Client: The target is an N-acetyltransferase from Alistipes sp., possibly just one domain of it: MAKHNVKNNRDEERYEMEVDGELAVIEYDFPQEGVIVLTHTFVPEHLEGRGLGSELVEAVLGDIRDQGWKMVPQCGFVAHYVQRHPQWEELLYNEVTVE

The starting binder is a nanobody: QVQLVESGGGLVQAGGSLRLSCAASGYTVSDYNNGWFRQAPGKEREGVAAMLRDGDFKLYADSVKGRFTISRDKGKNTVYLQMDSLKPEDTATYYCAASKYGLSYPKFSQWGQGTQVTVSS

A model of the two together, with the target as the first chain:
């Protein structure tokens, strides 16, 4: 059983995970079809230390994979998570150009 | 006071190249996402190229992919748009812009005044 449901709230441009009446969220932007930019992660302070941020990221990356999207992790939390969990590197948008 | 000033526009023959510059003052270009937009007479402003403030990600409109390159020089606090293989359809006023979060048009909050690019056939 998944611990918490994660919803894609397209009207608010964020993924939401409700825990104990509060929301943990990952905000996003869609500048191009099939390319999602993850801009900000927020976990309420008193829910910190319970692994909820990692649970939210895993569910969001899973949904992105299932949608067939590529993602750009502007959010440092997500960027760091992908570095530590390289199985998700395949979701990264591959139009990287070296400057 | 944050300001963005574009330069490098002008008249060029089809097939030619131009490099646009966007000099920033009042902030550091690598603290913001950077973008180039253009607007031709009678058309809506459209995104041309964008890049993240601290990543290698760059996004281009399909109509310019492979011909235009966005870049920046942190030492000069300047963002560039290299435009190669120019076409008459690229004729427009080009604007640089900055966004704190996101790369879509509504996310850009700081804008330059624009520089004209005219491509003759």
């Amino acid at each position: 059983m998944a611990k918490h449901n994660v919803k894609n709230n397209r009207d608010e441009e964020r993924y939401e995970m409700e825990v104990d009446g509060e929301l943990a969220v990952i905000e996003y932007d869609f500048p191009q079809e099939g390319v999602i930019v993850l801009t900000h992660t927020f976990v309420p302070e008193h829910l910190e230390g319970r692994g909820l941020g990692s649970e939210l990221v895993e569910a969001v990356l899973g949904d992105i994979r299932d949608q067939g999207w590529k993602m750009v992790p502007q959010c440092g939390f997500v960027a760091h998570y992908v570095q530590r969990h390289p199985q998700w590197e395949e979701l990264l948008y591959n139009e990287v150009t070296v400057e | 006071q944050v300001q963005l000033v574009e330069s490098g526009g002008g008249l060029v023959q089809a097939g030619g190249s131009l490099r646009l510059s966007c000099a920033a003052s009042g902030y550091t270009v690598s603290d913001y996402n950077n973008g180039w937009f253009r607007q031709a007479p009678g058309k809506e402003r459209e995104g041309v190229a964008a890049m993240l403030r601290d990543g290698d990600f760059k996004l281009y409109a399909d109509s310019v992919k492979g011909r235009f390159t966005i870049s920046r020089d942190k030492g000069k606090n300047t963002v560039y748009l290299q435009m190669d293989s120019l076409k008459p359809e690229d004729t427009a006023t080009y604007y640089c812009a900055a966004s704190k979060y996101g790369l879509s048009y509504p996310k850009f909050s700081q804008w330059g005044q624009g520089t004209q690019v005219t491509v003759s056939s």

Where does it sit?

Consultant: Its CDR2 and CDR3 loops meet a site of strands and loops. The target offers nonpolar Pro31, Val37 and Val72, aromatic Tyr93, polar Gln74, and acidic Glu13, Asp29 and Glu95. Numbering is sequential along each chain, not an antibody scheme. All structures and binding changes here are computed, not measured.

Client: The first trial puts arginine in place of the binder's Leu52, glutamate in place of Arg53 and tryptophan in place of Phe57. On the target, Leu52 rests against Val72 and Gln74, Arg53 grazes Gln74, and Phe57 covers Val72 and Tyr93.

Consultant: The variant is a poorer predicted binder than the start. Trp57 reaches more nonpolar surface, and Arg52 hydrogen-bonds to the target's Pro73 backbone but leaves Val72. CDR3 also loses contacts with the target's Gln74 and Thr39, which may outweigh the gains.

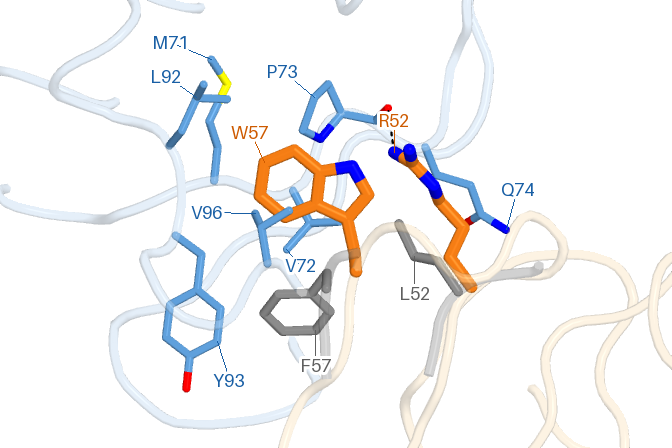
Trp57 and Arg52 near target Val72, Pro73 and Tyr93, with old side chains gray, new ones orange and target residues blue. Throughout, dashed lines are the polar contacts of just the one model drawn; a bond that most other predictions lack is treated as absent in the text.

Client: What about tyrosine in place of Leu59, which lies against the target's Pro31 and Gln32?

Consultant: It underperforms the start badly in silico, with no reliable binding position. The ring may be too bulky there.

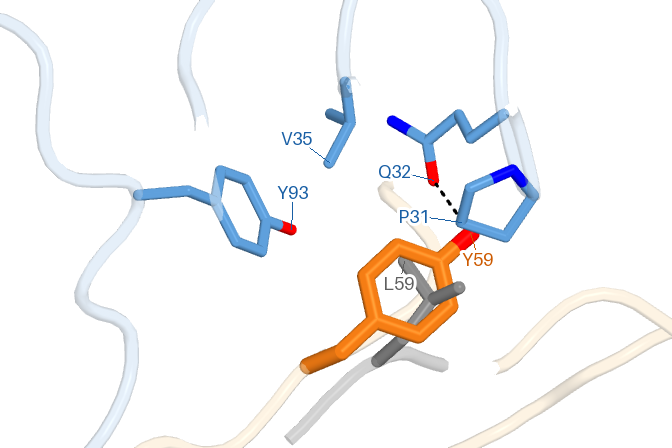
Tyrosine in place of Leu59, near target Pro31 and Gln32.

Client: Take asparagine in place of Asp56, which brushes the target's Glu95, and phenylalanine in place of Leu103. That leucine touches the target's Pro31 and Val37, and its backbone hydrogen-bonds to Asp29.

Consultant: The pair is predicted to destabilize the complex severely, and its geometry is uncertain. Crowding at 103 is plausible, though neither substitution is isolated.

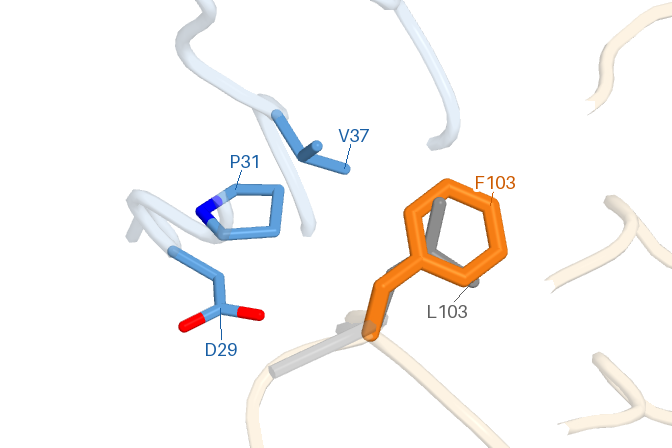
Phenylalanine in place of Leu103, near target Asp29, Pro31 and Val37.

Client: Next come leucine in place of Asp56, tryptophan in place of Lys58 and valine in place of Leu59. Lys58 only skims the target's Tyr93 and Glu95.

Consultant: Predicted binding is about unchanged, so the start stays. Leu56 makes no lasting contact, Trp58 lies on the target's Val96 and Thr97, and Val59 touches Pro31, Gln32 and Tyr93. A smaller aliphatic side chain seems acceptable at 59, at least in this company.

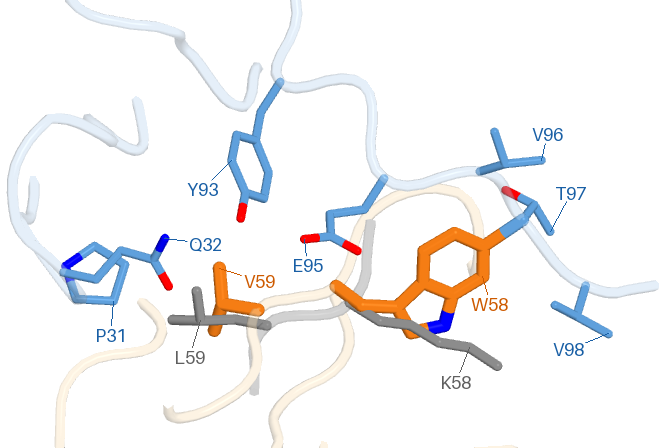
Val59 and Trp58 near target Pro31, Gln32, Val96 and Thr97.

Client: And tyrosine in place of Asp56, glycine in place of Phe57 and glutamate in place of Ser104? The serine touches the target's Pro31 and hydrogen-bonds to Asp29 through both backbone and side chain.

Consultant: That is a far poorer predicted binder, with no dependable placement. Glycine removes the ring covering the target's Val72, and glutamate brings negative charge toward Asp29. Either could hurt.

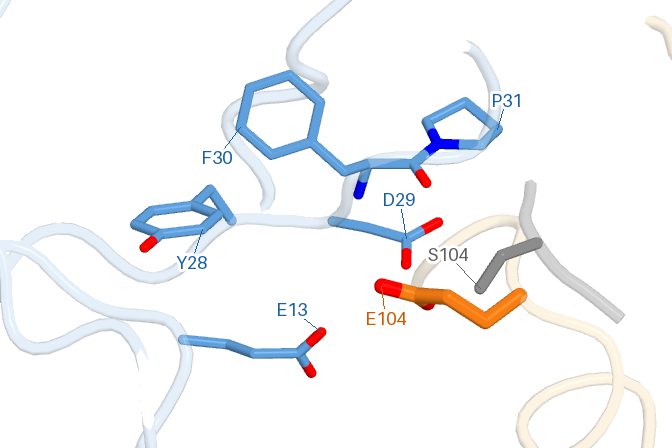
Glutamate in place of Ser104, laid onto the earlier design's pose near target Asp29 and Pro31.

Client: Consider methionine in place of Leu52, phenylalanine in place of Gly55 and glycine in place of Tyr101. Gly55 has no stable target contact, while Tyr101 leans on the target's Thr39.

Consultant: In silico this underperforms by a wide margin, and its position is unresolved. Lost packing or altered loop shapes could be responsible, since glycine allows backbone conformations that other residues disfavor.

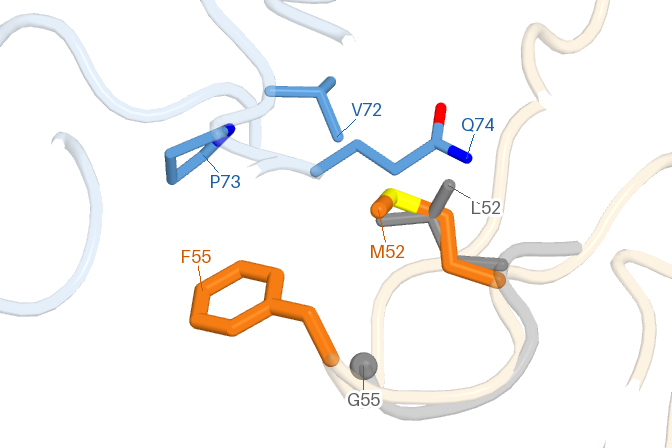
Met52 and Phe55, with target Val72, Pro73 and Gln74.

Client: How about histidine in place of Lys58 and asparagine in place of Lys107? Lys107 forms a salt bridge with the target's Glu13 and rests on Asp29.

Consultant: They are predicted to destabilize the complex, and no trustworthy arrangement emerges. Removing two positive charges near acidic target residues probably costs attraction.

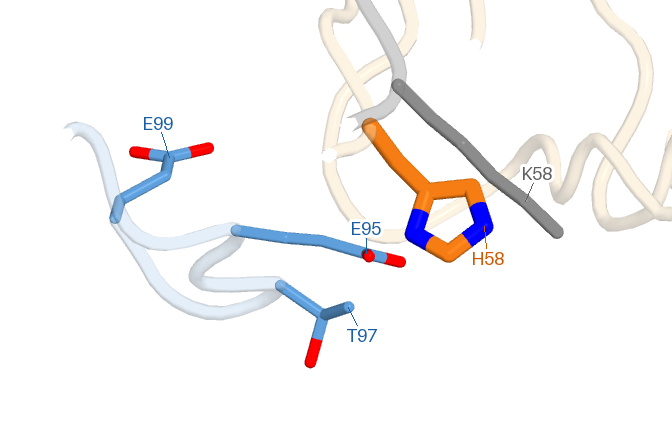
Histidine in place of Lys58, near target Glu95, Thr97 and Glu99.

Client: Another trial has tyrosine in place of Phe57, threonine in place of Lys58 and arginine in place of Lys107, at the positions facing the target's Val72, Glu95 and Glu13 respectively.

Consultant: This outperforms the start in silico and becomes the best design so far. Tyr57 covers the target's Val72 and Pro73, and Thr58 hydrogen-bonds to Glu95 through backbone and side chain. Arg107 forms salt bridges with the target's Glu13 and Asp29 and hydrogen-bonds to the Tyr28 backbone. The added polar contacts may help, but no single substitution can take the credit.

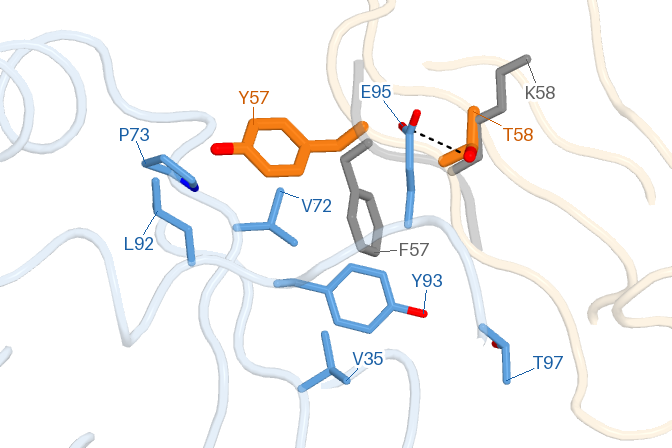
Tyr57 and Thr58 near target Val72, Pro73 and Glu95.

Client: On that design, what does isoleucine in place of Leu52 do, against the target's Val72 and Gln74?

Consultant: It makes a much poorer predicted binder, without a reliable fit. Isoleucine is equally large and nonpolar but branches nearer the backbone, so shape appears to matter here.

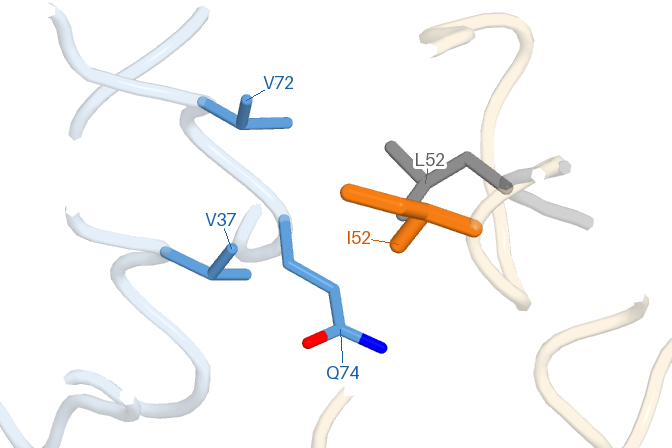
Isoleucine in place of Leu52, near target Val37, Val72 and Gln74.

Client: Then there are glycine in place of Leu52, aspartate in place of Thr58 and lysine in place of Arg107. These positions meet the target's Val72, Glu95, and Glu13 with Asp29, respectively.

Consultant: Together they are predicted to destabilize the complex greatly, leaving its structure in doubt. Glycine strips away leucine's packing, and aspartate may repel the target's Glu95.

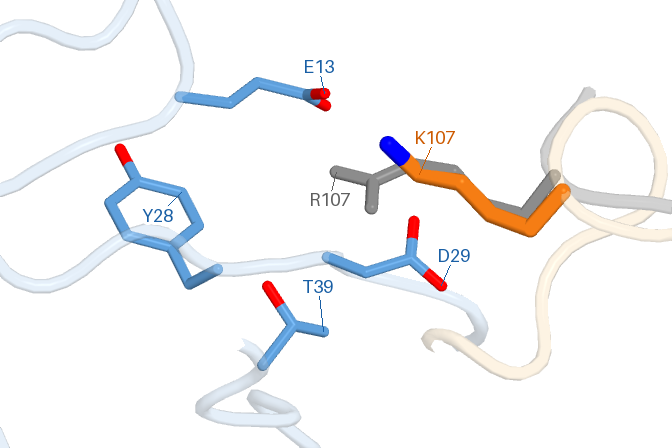
Lysine in place of Arg107, near target Glu13, Tyr28 and Asp29.

Client: What of glycine in place of Arg53, methionine in place of Leu59 and glutamate in place of Lys100? Arg53 grazes the target's Gln74, Leu59 now touches Pro31 and Tyr93, and the Lys100 backbone hydrogen-bonds to Gln74.

Consultant: The variant heavily underperforms the best design so far in silico, with no settled position. Lost positive charge could matter at this acidic site, but the contacts don't single out a cause.

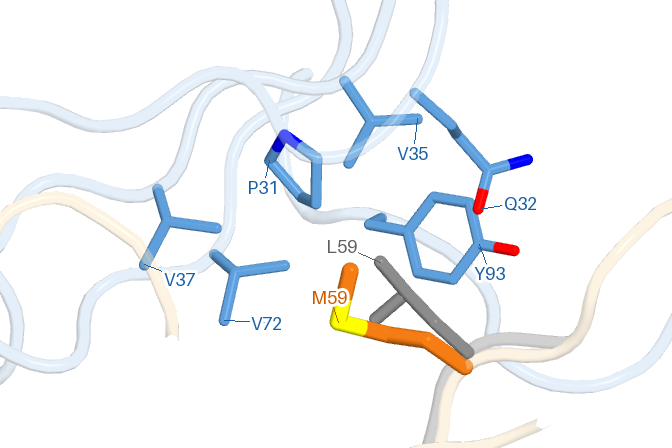
Methionine in place of Leu59, laid onto the earlier design's pose near target Pro31, Gln32 and Tyr93.

Client: And arginine in place of Ser104, a hydrogen-bond partner of the target's Asp29?

Consultant: It is a far poorer predicted binder and cannot be placed with confidence. Glutamate here also belongs to a much poorer variant, which suggests that small size matters more than charge.

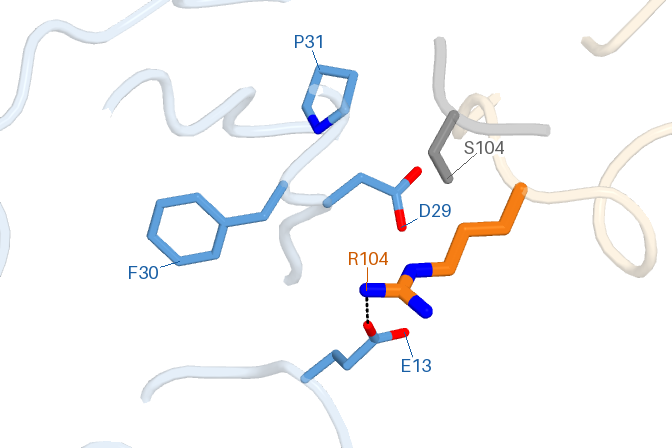
Arginine in place of Ser104, near target Glu13, Asp29 and Pro31.

Client: Take asparagine in place of Asp56, tryptophan in place of Tyr57 and arginine in place of Leu103. Asp56 brushes the target's Glu95, Tyr57 covers Val72 and Pro73, and Leu103 lies on Pro31 and Val37.

Consultant: A large destabilization is predicted, with no credible binding geometry. A long, charged side chain probably suits the nonpolar patch under 103 poorly, although the other substitutions may contribute.

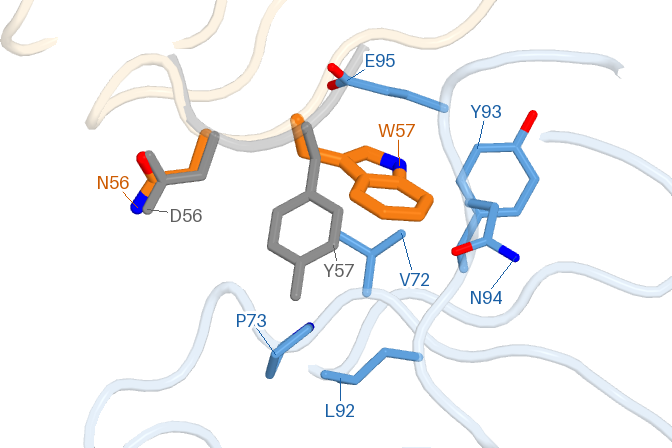
Trp57 and Asn56, laid onto the earlier design's pose near target Val72, Pro73 and Glu95.

Client: What about asparagine in place of Arg53, which skims the target's Gln74, plus lysine in place of Arg107, which pairs with Glu13 and Asp29?

Consultant: The result is a better predicted binder, and both substitutions join the best design so far. Asn53 still only skims the target's Gln74. Lys107 keeps the Glu13 salt bridge and packing on Asp29 but loses arginine's other bonds. The contacts don't explain the gain, though it suggests those extra bonds are dispensable.

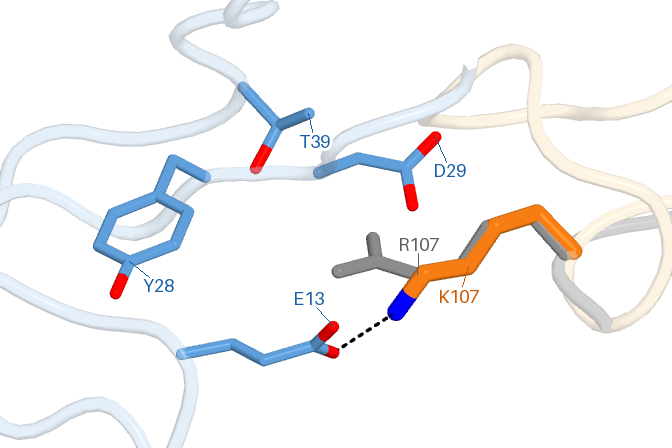
Lysine in place of Arg107, with target Glu13, Tyr28, Asp29 and Thr39.

Client: Next is lysine in place of Asp56, which now has no lasting contact with the target.

Consultant: This is predicted to stabilize the complex and is carried forward. Lys56 only brushes the target's Glu95 and Thr97, with no salt bridge. The likely benefit is broadly electrostatic, as positive charge replaces negative near an acidic stretch.

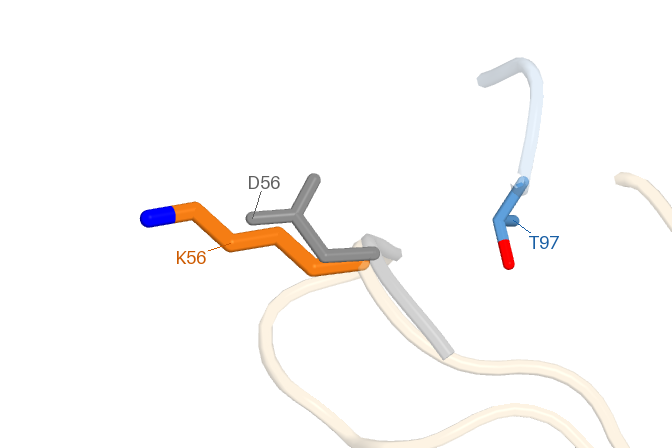
Lysine in place of Asp56, near target Thr97.

Client: Consider tyrosine in place of Leu52, serine in place of Asn53 and asparagine in place of Gly55. The first two meet the target's Gln74, Leu52 also covers Val72, and Gly55 now grazes Thr97 and Glu99.

Consultant: The combination underperforms sharply in silico, with no convincing placement. Tyrosine is a reasonable suspect, given how sensitive 52 is even to isoleucine.

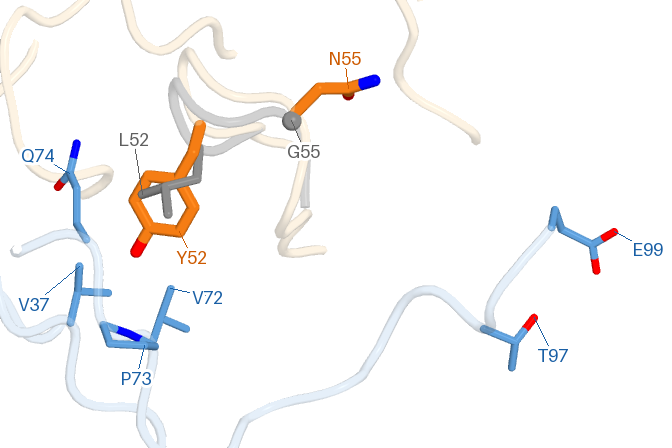
Tyr52 and Asn55, with target Val72, Gln74, Thr97 and Glu99.

Client: And serine in place of Lys56, beside the target's Glu95 and Thr97, with phenylalanine in place of Leu103, over Pro31 and Val37?

Consultant: That gives a much poorer predicted binder of uncertain position. It gives up the helpful lysine, and phenylalanine at 103 again accompanies a large loss, possibly through crowding.

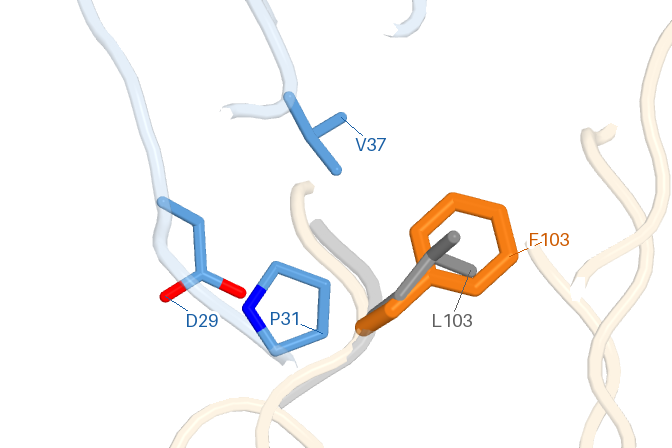
Phenylalanine in place of Leu103, with target Asp29, Pro31 and Val37.

Client: How about leucine in place of Tyr57 and valine in place of Thr58? Tyr57 now spans the target's Val72, Pro73 and Tyr93, and Thr58 rests on Thr97.

Consultant: They are predicted to destabilize the complex greatly. Leu57 reaches only the target's Val72, Val58 makes just glancing contacts, and the binder's Leu59 loses touch with Gln32. The reduced packing suggests that a broad ring suits 57.

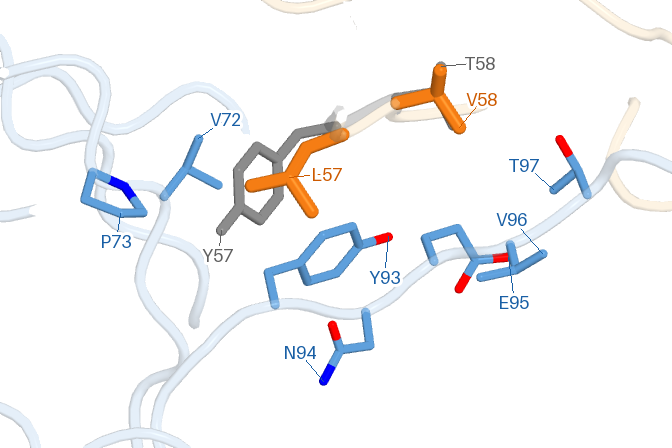
Leu57 and Val58 near target Val72, Pro73, Tyr93 and Thr97.

Client: What about phenylalanine in place of Leu59, which sits among the target's Pro31, Gln32 and Tyr93?

Consultant: It underperforms badly in silico, with no reliable fit. Tyrosine does likewise, so the ring itself, rather than a hydroxyl, is the probable obstacle.

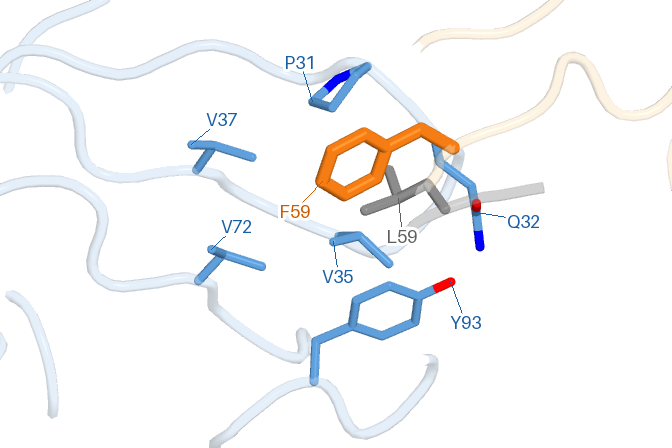
Phenylalanine in place of Leu59, near target Pro31, Gln32 and Tyr93.

Client: Which design is best overall?

Consultant: The one carrying Asn53, Lys56, Tyr57 and Thr58, with Lys107 restored: QVQLVESGGGLVQAGGSLRLSCAASGYTVSDYNNGWFRQAPGKEREGVAAMLNDGKYTLYADSVKGRFTISRDKGKNTVYLQMDSLKPEDTATYYCAASKYGLSYPKFSQWGQGTQVTVSS

It is a far better predicted binder than the start, with a confidently modelled interface. Unchanged residues join in: the binder's Asn33 and Tyr60 backbone hydrogen-bond to the target's Gln74 and Gln32 respectively, and its Arg72 forms a salt bridge with the target's Glu99.

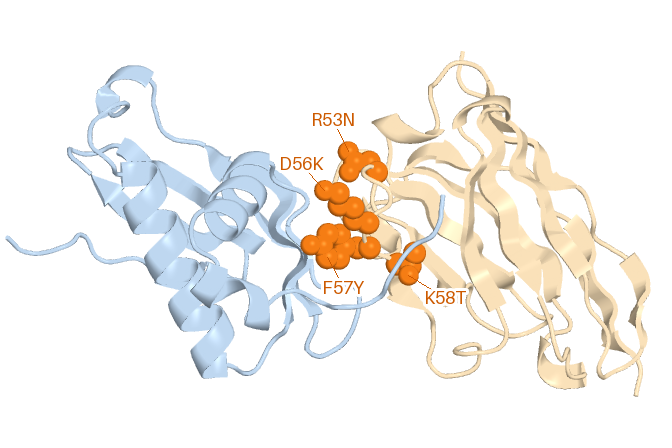
The whole final complex, with the target pale blue, the binder pale orange and side chains that differ from the start as orange spheres.

Client: So what does this target want from a binder?

Consultant: The predictions favor closely fitting packing with positive charge around it. In CDR2, they favor leucine at 52 and an aromatic ring at 57 over the target's Val72, and a modest aliphatic side chain at 59 against Pro31. In CDR3, they favor keeping Leu103 on the target's Pro31 and Val37, small Ser104 bonded to Asp29, and the backbone at 100 and 102 bonded to Gln74. Lysine suits 56 and 107, near the target's Glu95 and Glu13.

They most clearly disfavor isoleucine at 52, aromatic rings at 59 and arginine at 104. Larger residues at 103 and extra negative charge also look unfavorable, though that evidence comes largely from combined substitutions.